The target was a bacterial toxin of the RelE/ParE family, from a type II toxin-antitoxin system. Its binding site was a largely helical surface, bordered by a strand and a loop, where hydrophobic side chains lay among charged ones.

Target sequence: MVQVHISRPAEADLEHIFAVSLERWGEDGRARYLALVKAAFHAIASDPKGPTTRDRSALLAGTRSLHLRHVPGDHRVRDPVHVIFYRAGRASVEIVRVLHERMDPGDHLPRPSSRRRARRR

The binder was a nanobody (VHH) that started from this sequence: EVQLVESGGGLVQPGRSLTLSCAASGFKIFLSAVGWYRQAPGKQRELVAAIDGGSITYADSVKGRFTISRDNAKNSIYLQMNSLRPEDTALYYCAARNLLIDQSYWGQGTQVTVSS

The two are predicted to dock like this:
């Protein structure tokens, strides 16, 4: 069984998404979007490299993505717009970010960086 | 690490009120269904009140007397208990279930004793 872990940045992404969903579509709409995201996490945990996922290693090593539009089933969510970014390990999946499809993921994924360290000393 | 820590229990006379608090750390309660449960000596644990999305549920025995609430900014859950009765005497537990990954967390409990 593969466990799903939600990173702190992804928690913040989800809080924002569900707060917006609640405001725009009420609790019923929030509940449907929450169920869709849960189904997506389950799909990722069941087949982390499945055919509806994308390799995103060019952005951050070991990272993949799943667009919510590709989650199978009748979720009663008409045009889902978010993309889940994750890393898969042997025993677990870490949800790294949940970003709007119009965002540039290169601007929002954590990157290894030596800028702070290299310049000064 | 994930923790739920209850407080506010104690010994009170019948008819009085108590407010229980539950502080969560290590996760966000906004992403969880949250609730209060209680267990009296020799009895099974029972649901007292829960918030699951927009739905609030109360046990029949506490309706009209108890109110569950949450404060997402403080990451805390509350139970206002009014018109307390001796049969409300129990160990009260805070619980949370993450709605996205189905993980549950429980506090250690706080004792409420209602006695003349």

All structures and outcomes described here were computed, and none was measured. Residues are numbered sequentially along each chain, without an antibody numbering scheme.

In the starting model, the nanobody's CDR1 loop lay against target Glu11, Glu15, Phe18 and Arg30, and CDR2 made a backbone hydrogen bond to target Glu27. CDR3 covered a hydrophobic patch and formed a salt bridge with target Lys38. Each round tested one substitution in the reference, meaning the best design so far.

In round 1, N98M in CDR3 left predicted binding about the same. Asn98 had only grazed target Ile6, and methionine found no lasting partner. The salt bridge between binder Asp102 and target Lys38 also disappeared, without evident cost. The starting design remained the reference.

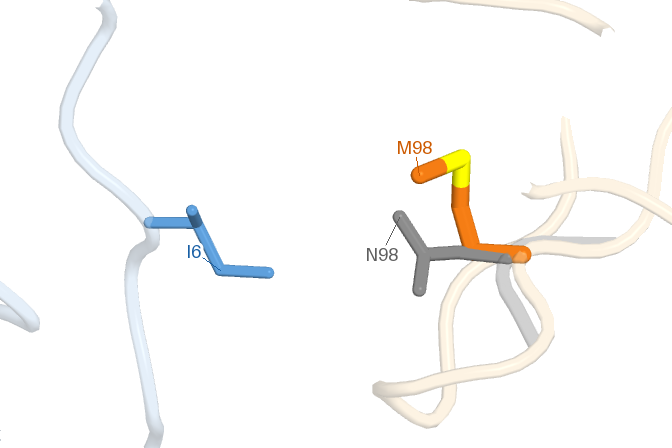
N98M is shown beside target Ile6, with the old side chain in gray, the new one in orange and the target in blue. In every panel, a dashed line is a polar contact in that particular model; the text counts only contacts that most of the models share.

Round 2 tested L100W, also in CDR3, and predicted affinity fell sharply. Leu100 had nestled among target Ile6, Leu14, Phe18, Leu34, Val37, Lys38 and Phe41, a mostly nonpolar pocket well suited to leucine. With tryptophan, the nanobody could not be placed reliably. Since tryptophan is itself hydrophobic, its size and shape were the likely problem.

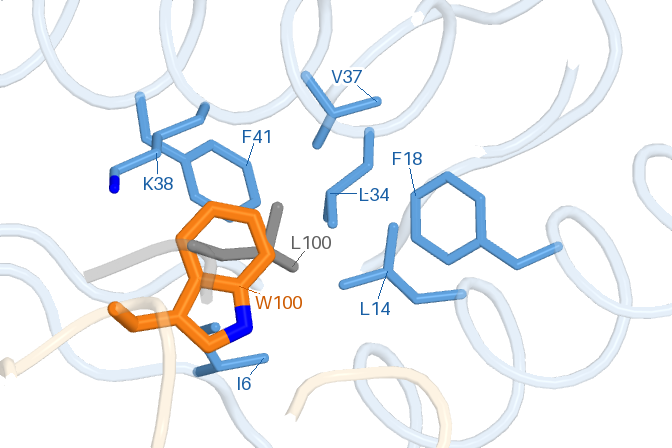
L100W is shown among target Ile6, Leu14, Phe18, Leu34, Val37, Lys38 and Phe41.

The CDR1 substitution L31D, in round 3, was strongly disfavored by the calculation. Leu31 had rested against target Glu11 and Phe18, whereas the aspartate variant gave no dependable model of the complex. A carboxylate here would probably be repelled by the glutamate and poorly hydrated beside the aromatic ring.

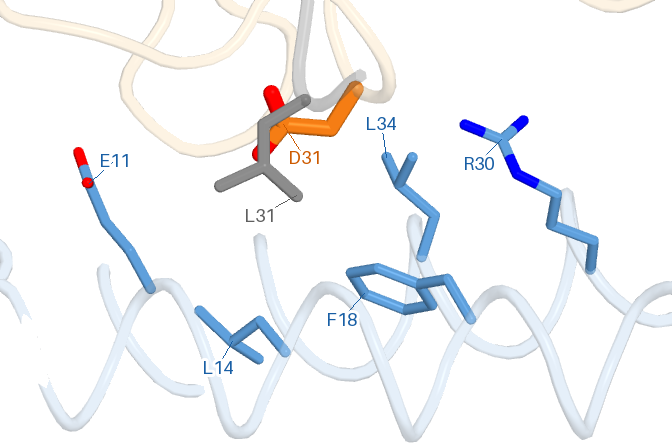
L31D is shown with target Glu11, Leu14, Phe18, Arg30 and Leu34.

In round 4, K28R in CDR1 was predicted to strengthen binding. Lys28 had simply leaned on target Glu11. Arginine kept that contact and added a backbone hydrogen bond to Glu11 and a salt bridge with target Glu15. Both side chains are positive, so the gain plausibly came from the longer reach and broader charged group of arginine. K28R was carried forward.

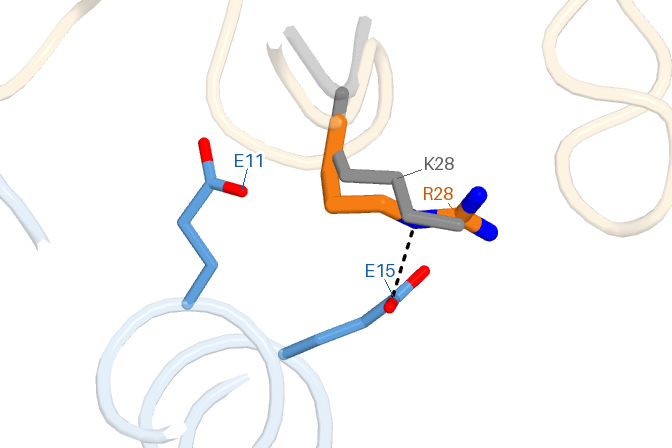
K28R is shown with target Glu11 and Glu15.

Round 5 introduced F30K in the same loop, and the modelled interface deteriorated. Phe30 had lain against target Glu15, Phe18 and Ala19, with a backbone hydrogen bond to target Arg30. Lysine retained only the Glu15 contact. Binder Leu31 now touched Glu15 too, but neither this nor the added positive charge appeared to compensate for the lost ring.

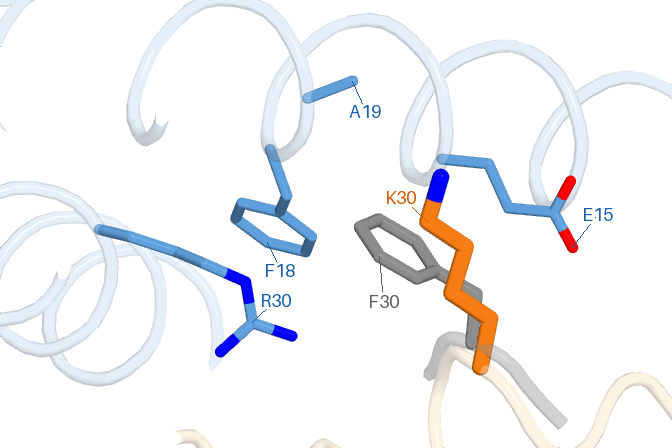
F30K is shown with target Glu15, Phe18, Ala19 and Arg30.

The L100H variant of round 6 was predicted to bind far worse. The close fit of leucine in the target's hydrophobic pocket gave way to an uncertain binding position. Histidine's polar ring needs hydrogen-bond partners when buried, and this pocket probably offered few.

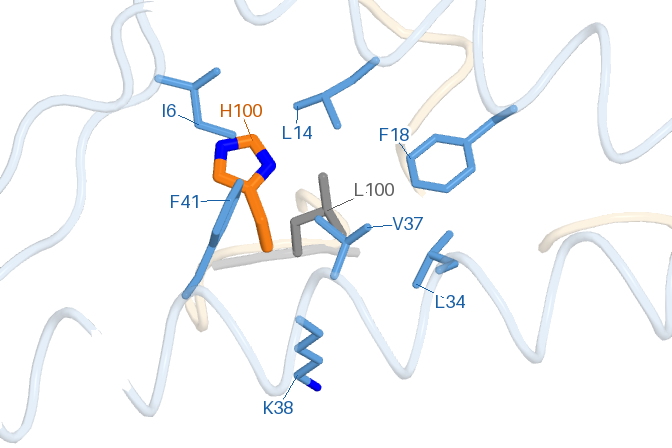
L100H is overlaid on the reference pose, among target residues including Ile6, Phe18, Leu34 and Phe41.

In round 7, L99F in CDR3 made little difference to predicted affinity. Phenylalanine rested on target Leu34 just as leucine had, suggesting that the position had room for a ring but offered it nothing extra. Leu99 was retained.

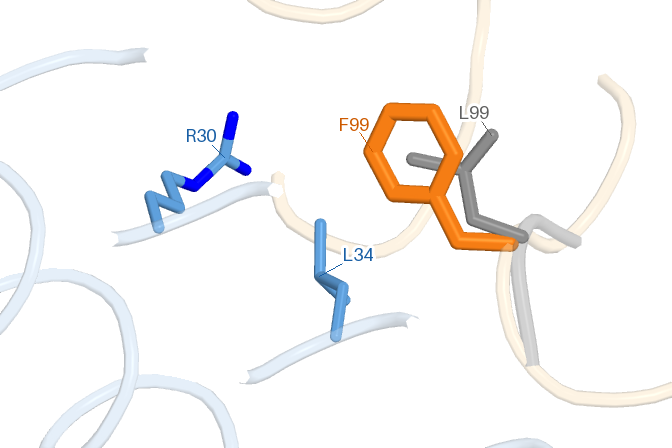
L99F is shown with target Arg30 and Leu34.

Round 8 tested F27L in CDR1, which the calculation neither favored nor disfavored. Both side chains made only glancing contact with target Glu11, so the ring seemed to contribute little. Binder Arg28 lost its backbone hydrogen bond to that glutamate without a clear penalty, and the reference stayed unchanged.

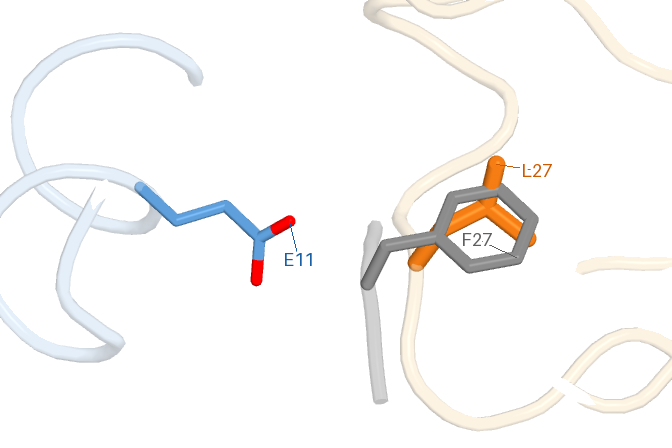
F27L is shown beside target Glu11.

With F30Q in round 9, predicted affinity fell. Like lysine, glutamine kept contact with target Glu15 but lost Phe18, Ala19 and the backbone hydrogen bond to Arg30, while binder Leu31 again reached Glu15. The similar result with a neutral side chain pointed to lost packing, more than charge, as the cause.

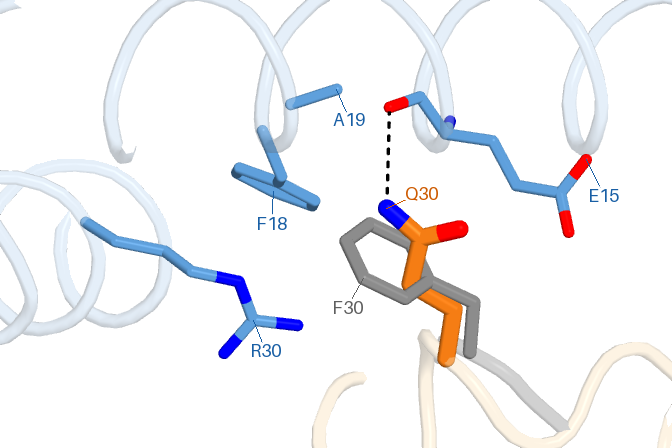
F30Q is shown with target Glu15, Phe18, Ala19 and Arg30.

In round 10, L100R was predicted to weaken binding greatly. No trustworthy bound arrangement emerged, so the new contacts were unknown. Taking the place of leucine among target Ile6, Val37, Phe41 and their neighbors would presumably have meant burying a long, charged side chain, which is costly to strip of water.

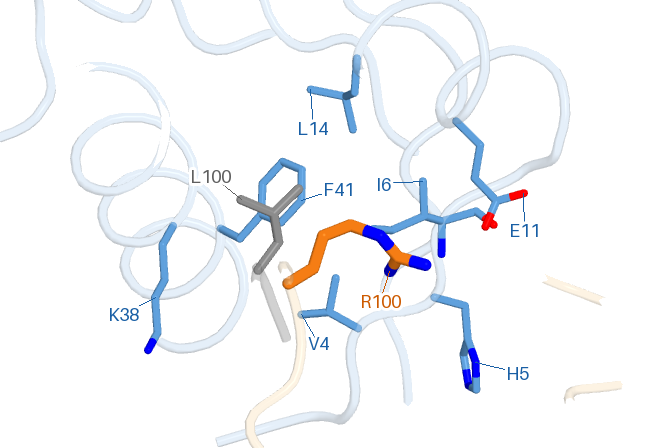
L100R is overlaid on the reference pose, near target residues including Val4, Ile6, Glu11, Lys38 and Phe41.

Round 11 introduced R28T, and the variant was predicted to bind worse. Threonine still touched target Glu11, but the backbone hydrogen bond to it and the salt bridge with target Glu15 were gone. Taken with the lysine comparison, this suggested that position 28 benefited from both the charge and the reach of arginine, which was kept.

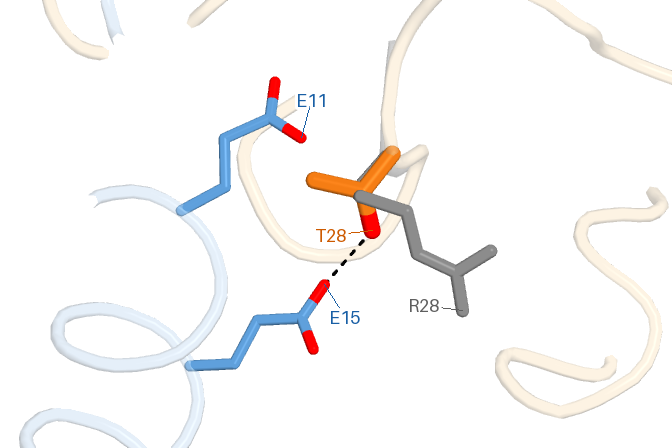
R28T is shown with target Glu11 and Glu15.

The calculation disfavored L31Y in round 12. In the reference, Leu31 contacted target Glu11, Leu14 and Phe18, of which tyrosine kept only Phe18. The effects spread: binder Arg28 lost its backbone hydrogen bond to Glu11, and binder Leu100 lost contact with target Leu14 and Lys38. The bulky ring may have kept both loops from seating closely.

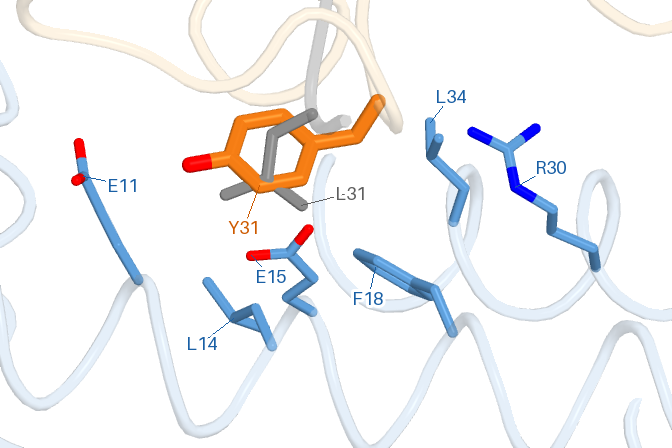
L31Y is shown with target Glu11, Leu14, Glu15, Phe18, Arg30 and Leu34.

In round 13, F30I was predicted to weaken binding. Isoleucine preserved the contact with target Glu15 and the backbone hydrogen bond to target Arg30, but no longer met Phe18 or Ala19. Binder Arg70 also came close to Arg30, a potentially repulsive pairing. Hydrophobicity alone thus seemed insufficient at binder position 30, where the flat ring probably mattered.

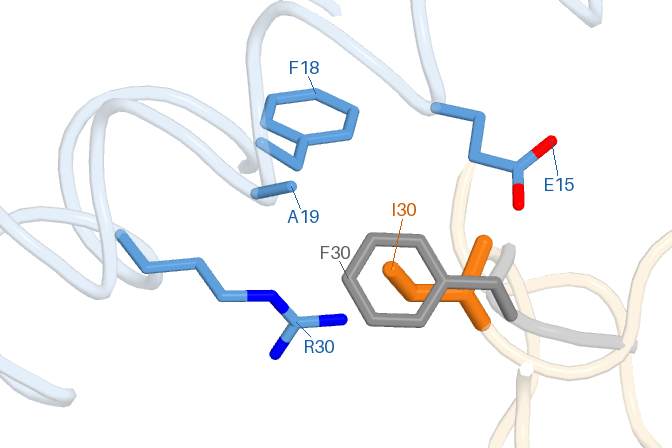
F30I is shown with target Glu15, Phe18, Ala19 and Arg30.

Round 14 tested L31A, and predicted affinity rose. Alanine gave up leucine's contacts with target Glu11, Leu14 and Phe18 and only brushed Arg30 and Leu34. Binder Phe30 exchanged target Ala19 for Leu14, while binder Leu99 and Leu100 lost contact with target Leu34 and Leu14, respectively. These contacts alone did not explain the gain. One reading, consistent with the aspartate and tyrosine results, was that a small, uncharged residue let CDR1 settle with less strain. L31A joined K28R in the reference.

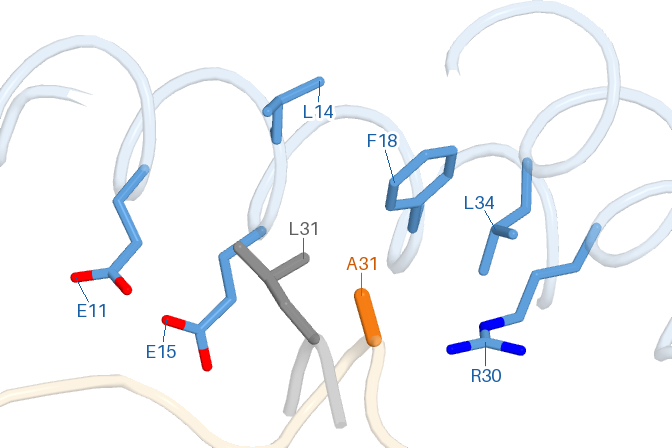
L31A is shown with target Glu11, Leu14, Glu15, Phe18, Arg30 and Leu34.

With L100Y in round 15, the modelled interface deteriorated severely. Leu100 had still been enclosed by target Ile6, Phe18, Leu34, Val37, Lys38 and Phe41, but the tyrosine variant had no well-defined placement. A large, rigid ring tipped with a hydroxyl likely suited neither the shape nor the chemistry of the pocket.

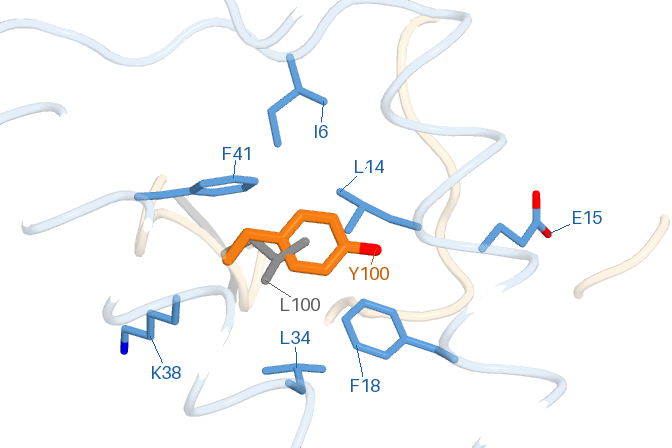
L100Y is shown among target residues including Ile6, Leu14, Phe18, Leu34 and Phe41.

In round 16, F27R was favored by the calculation. Where phenylalanine had scarcely reached target Glu11, arginine formed a salt bridge with it, hydrogen-bonded to the backbone of target Ile6 and lay against target Arg8. Binder Gly26 also gained a backbone hydrogen bond to Arg8. These interactions, absent with either phenylalanine or leucine, apparently outweighed any repulsion between the neighboring arginines. F27R was carried forward.

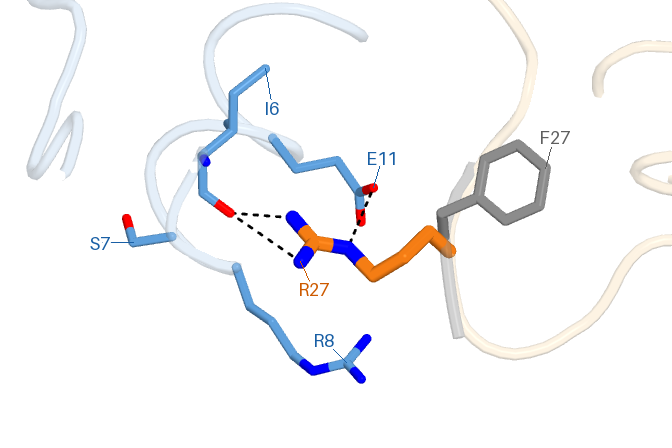
F27R is shown with target Ile6, Ser7, Arg8 and Glu11.

The best design overall therefore combined F27R, K28R and L31A, all in CDR1. It was predicted to bind far better than the starting nanobody, and its interface was modelled with confidence.

Final sequence: EVQLVESGGGLVQPGRSLTLSCAASGRRIFASAVGWYRQAPGKQRELVAAIDGGSITYADSVKGRFTISRDNAKNSIYLQMNSLRPEDTALYYCAARNLLIDQSYWGQGTQVTVSS

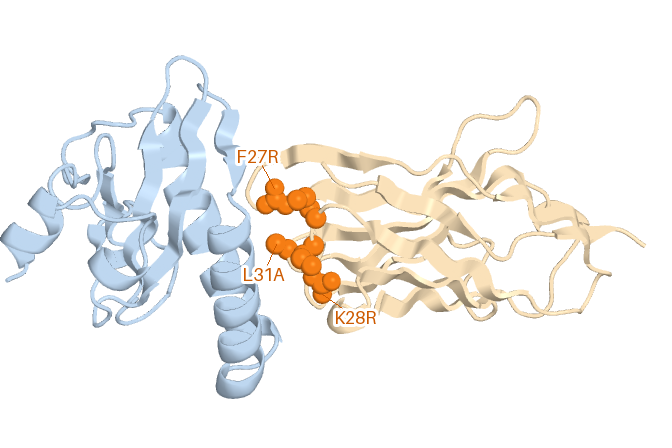
The final complex is shown with the target in pale blue, the binder in pale orange and the side chains changed by F27R, K28R and L31A as orange spheres.

Against this target, the predictions favored a binder that paired hydrophobic anchors with well-placed positive charges. Binder position 100 called for leucine in the pocket lined by target Ile6, Phe18, Leu34, Val37 and Phe41, and position 30 for phenylalanine against target Glu15 and Phe18. Arginines at binder positions 27 and 28 complemented target Glu11 and Glu15, while small, nonpolar alanine did best at position 31. Binder Leu99, Ile101 and Asp102 completed the final interface by meeting target Leu34, the strand at Val4 and Ile6, and Lys38, respectively, although their individual importance was not established.

The calculation most strongly disfavored aromatic or charged replacements at binder position 100 and a negative charge at 31. It also argued against a bulky ring at 31, loss of the ring at 30 and a short, neutral side chain at 28. Hydrophobic substitutions at 27, 98 and 99, which found no new partner, brought no predicted gain.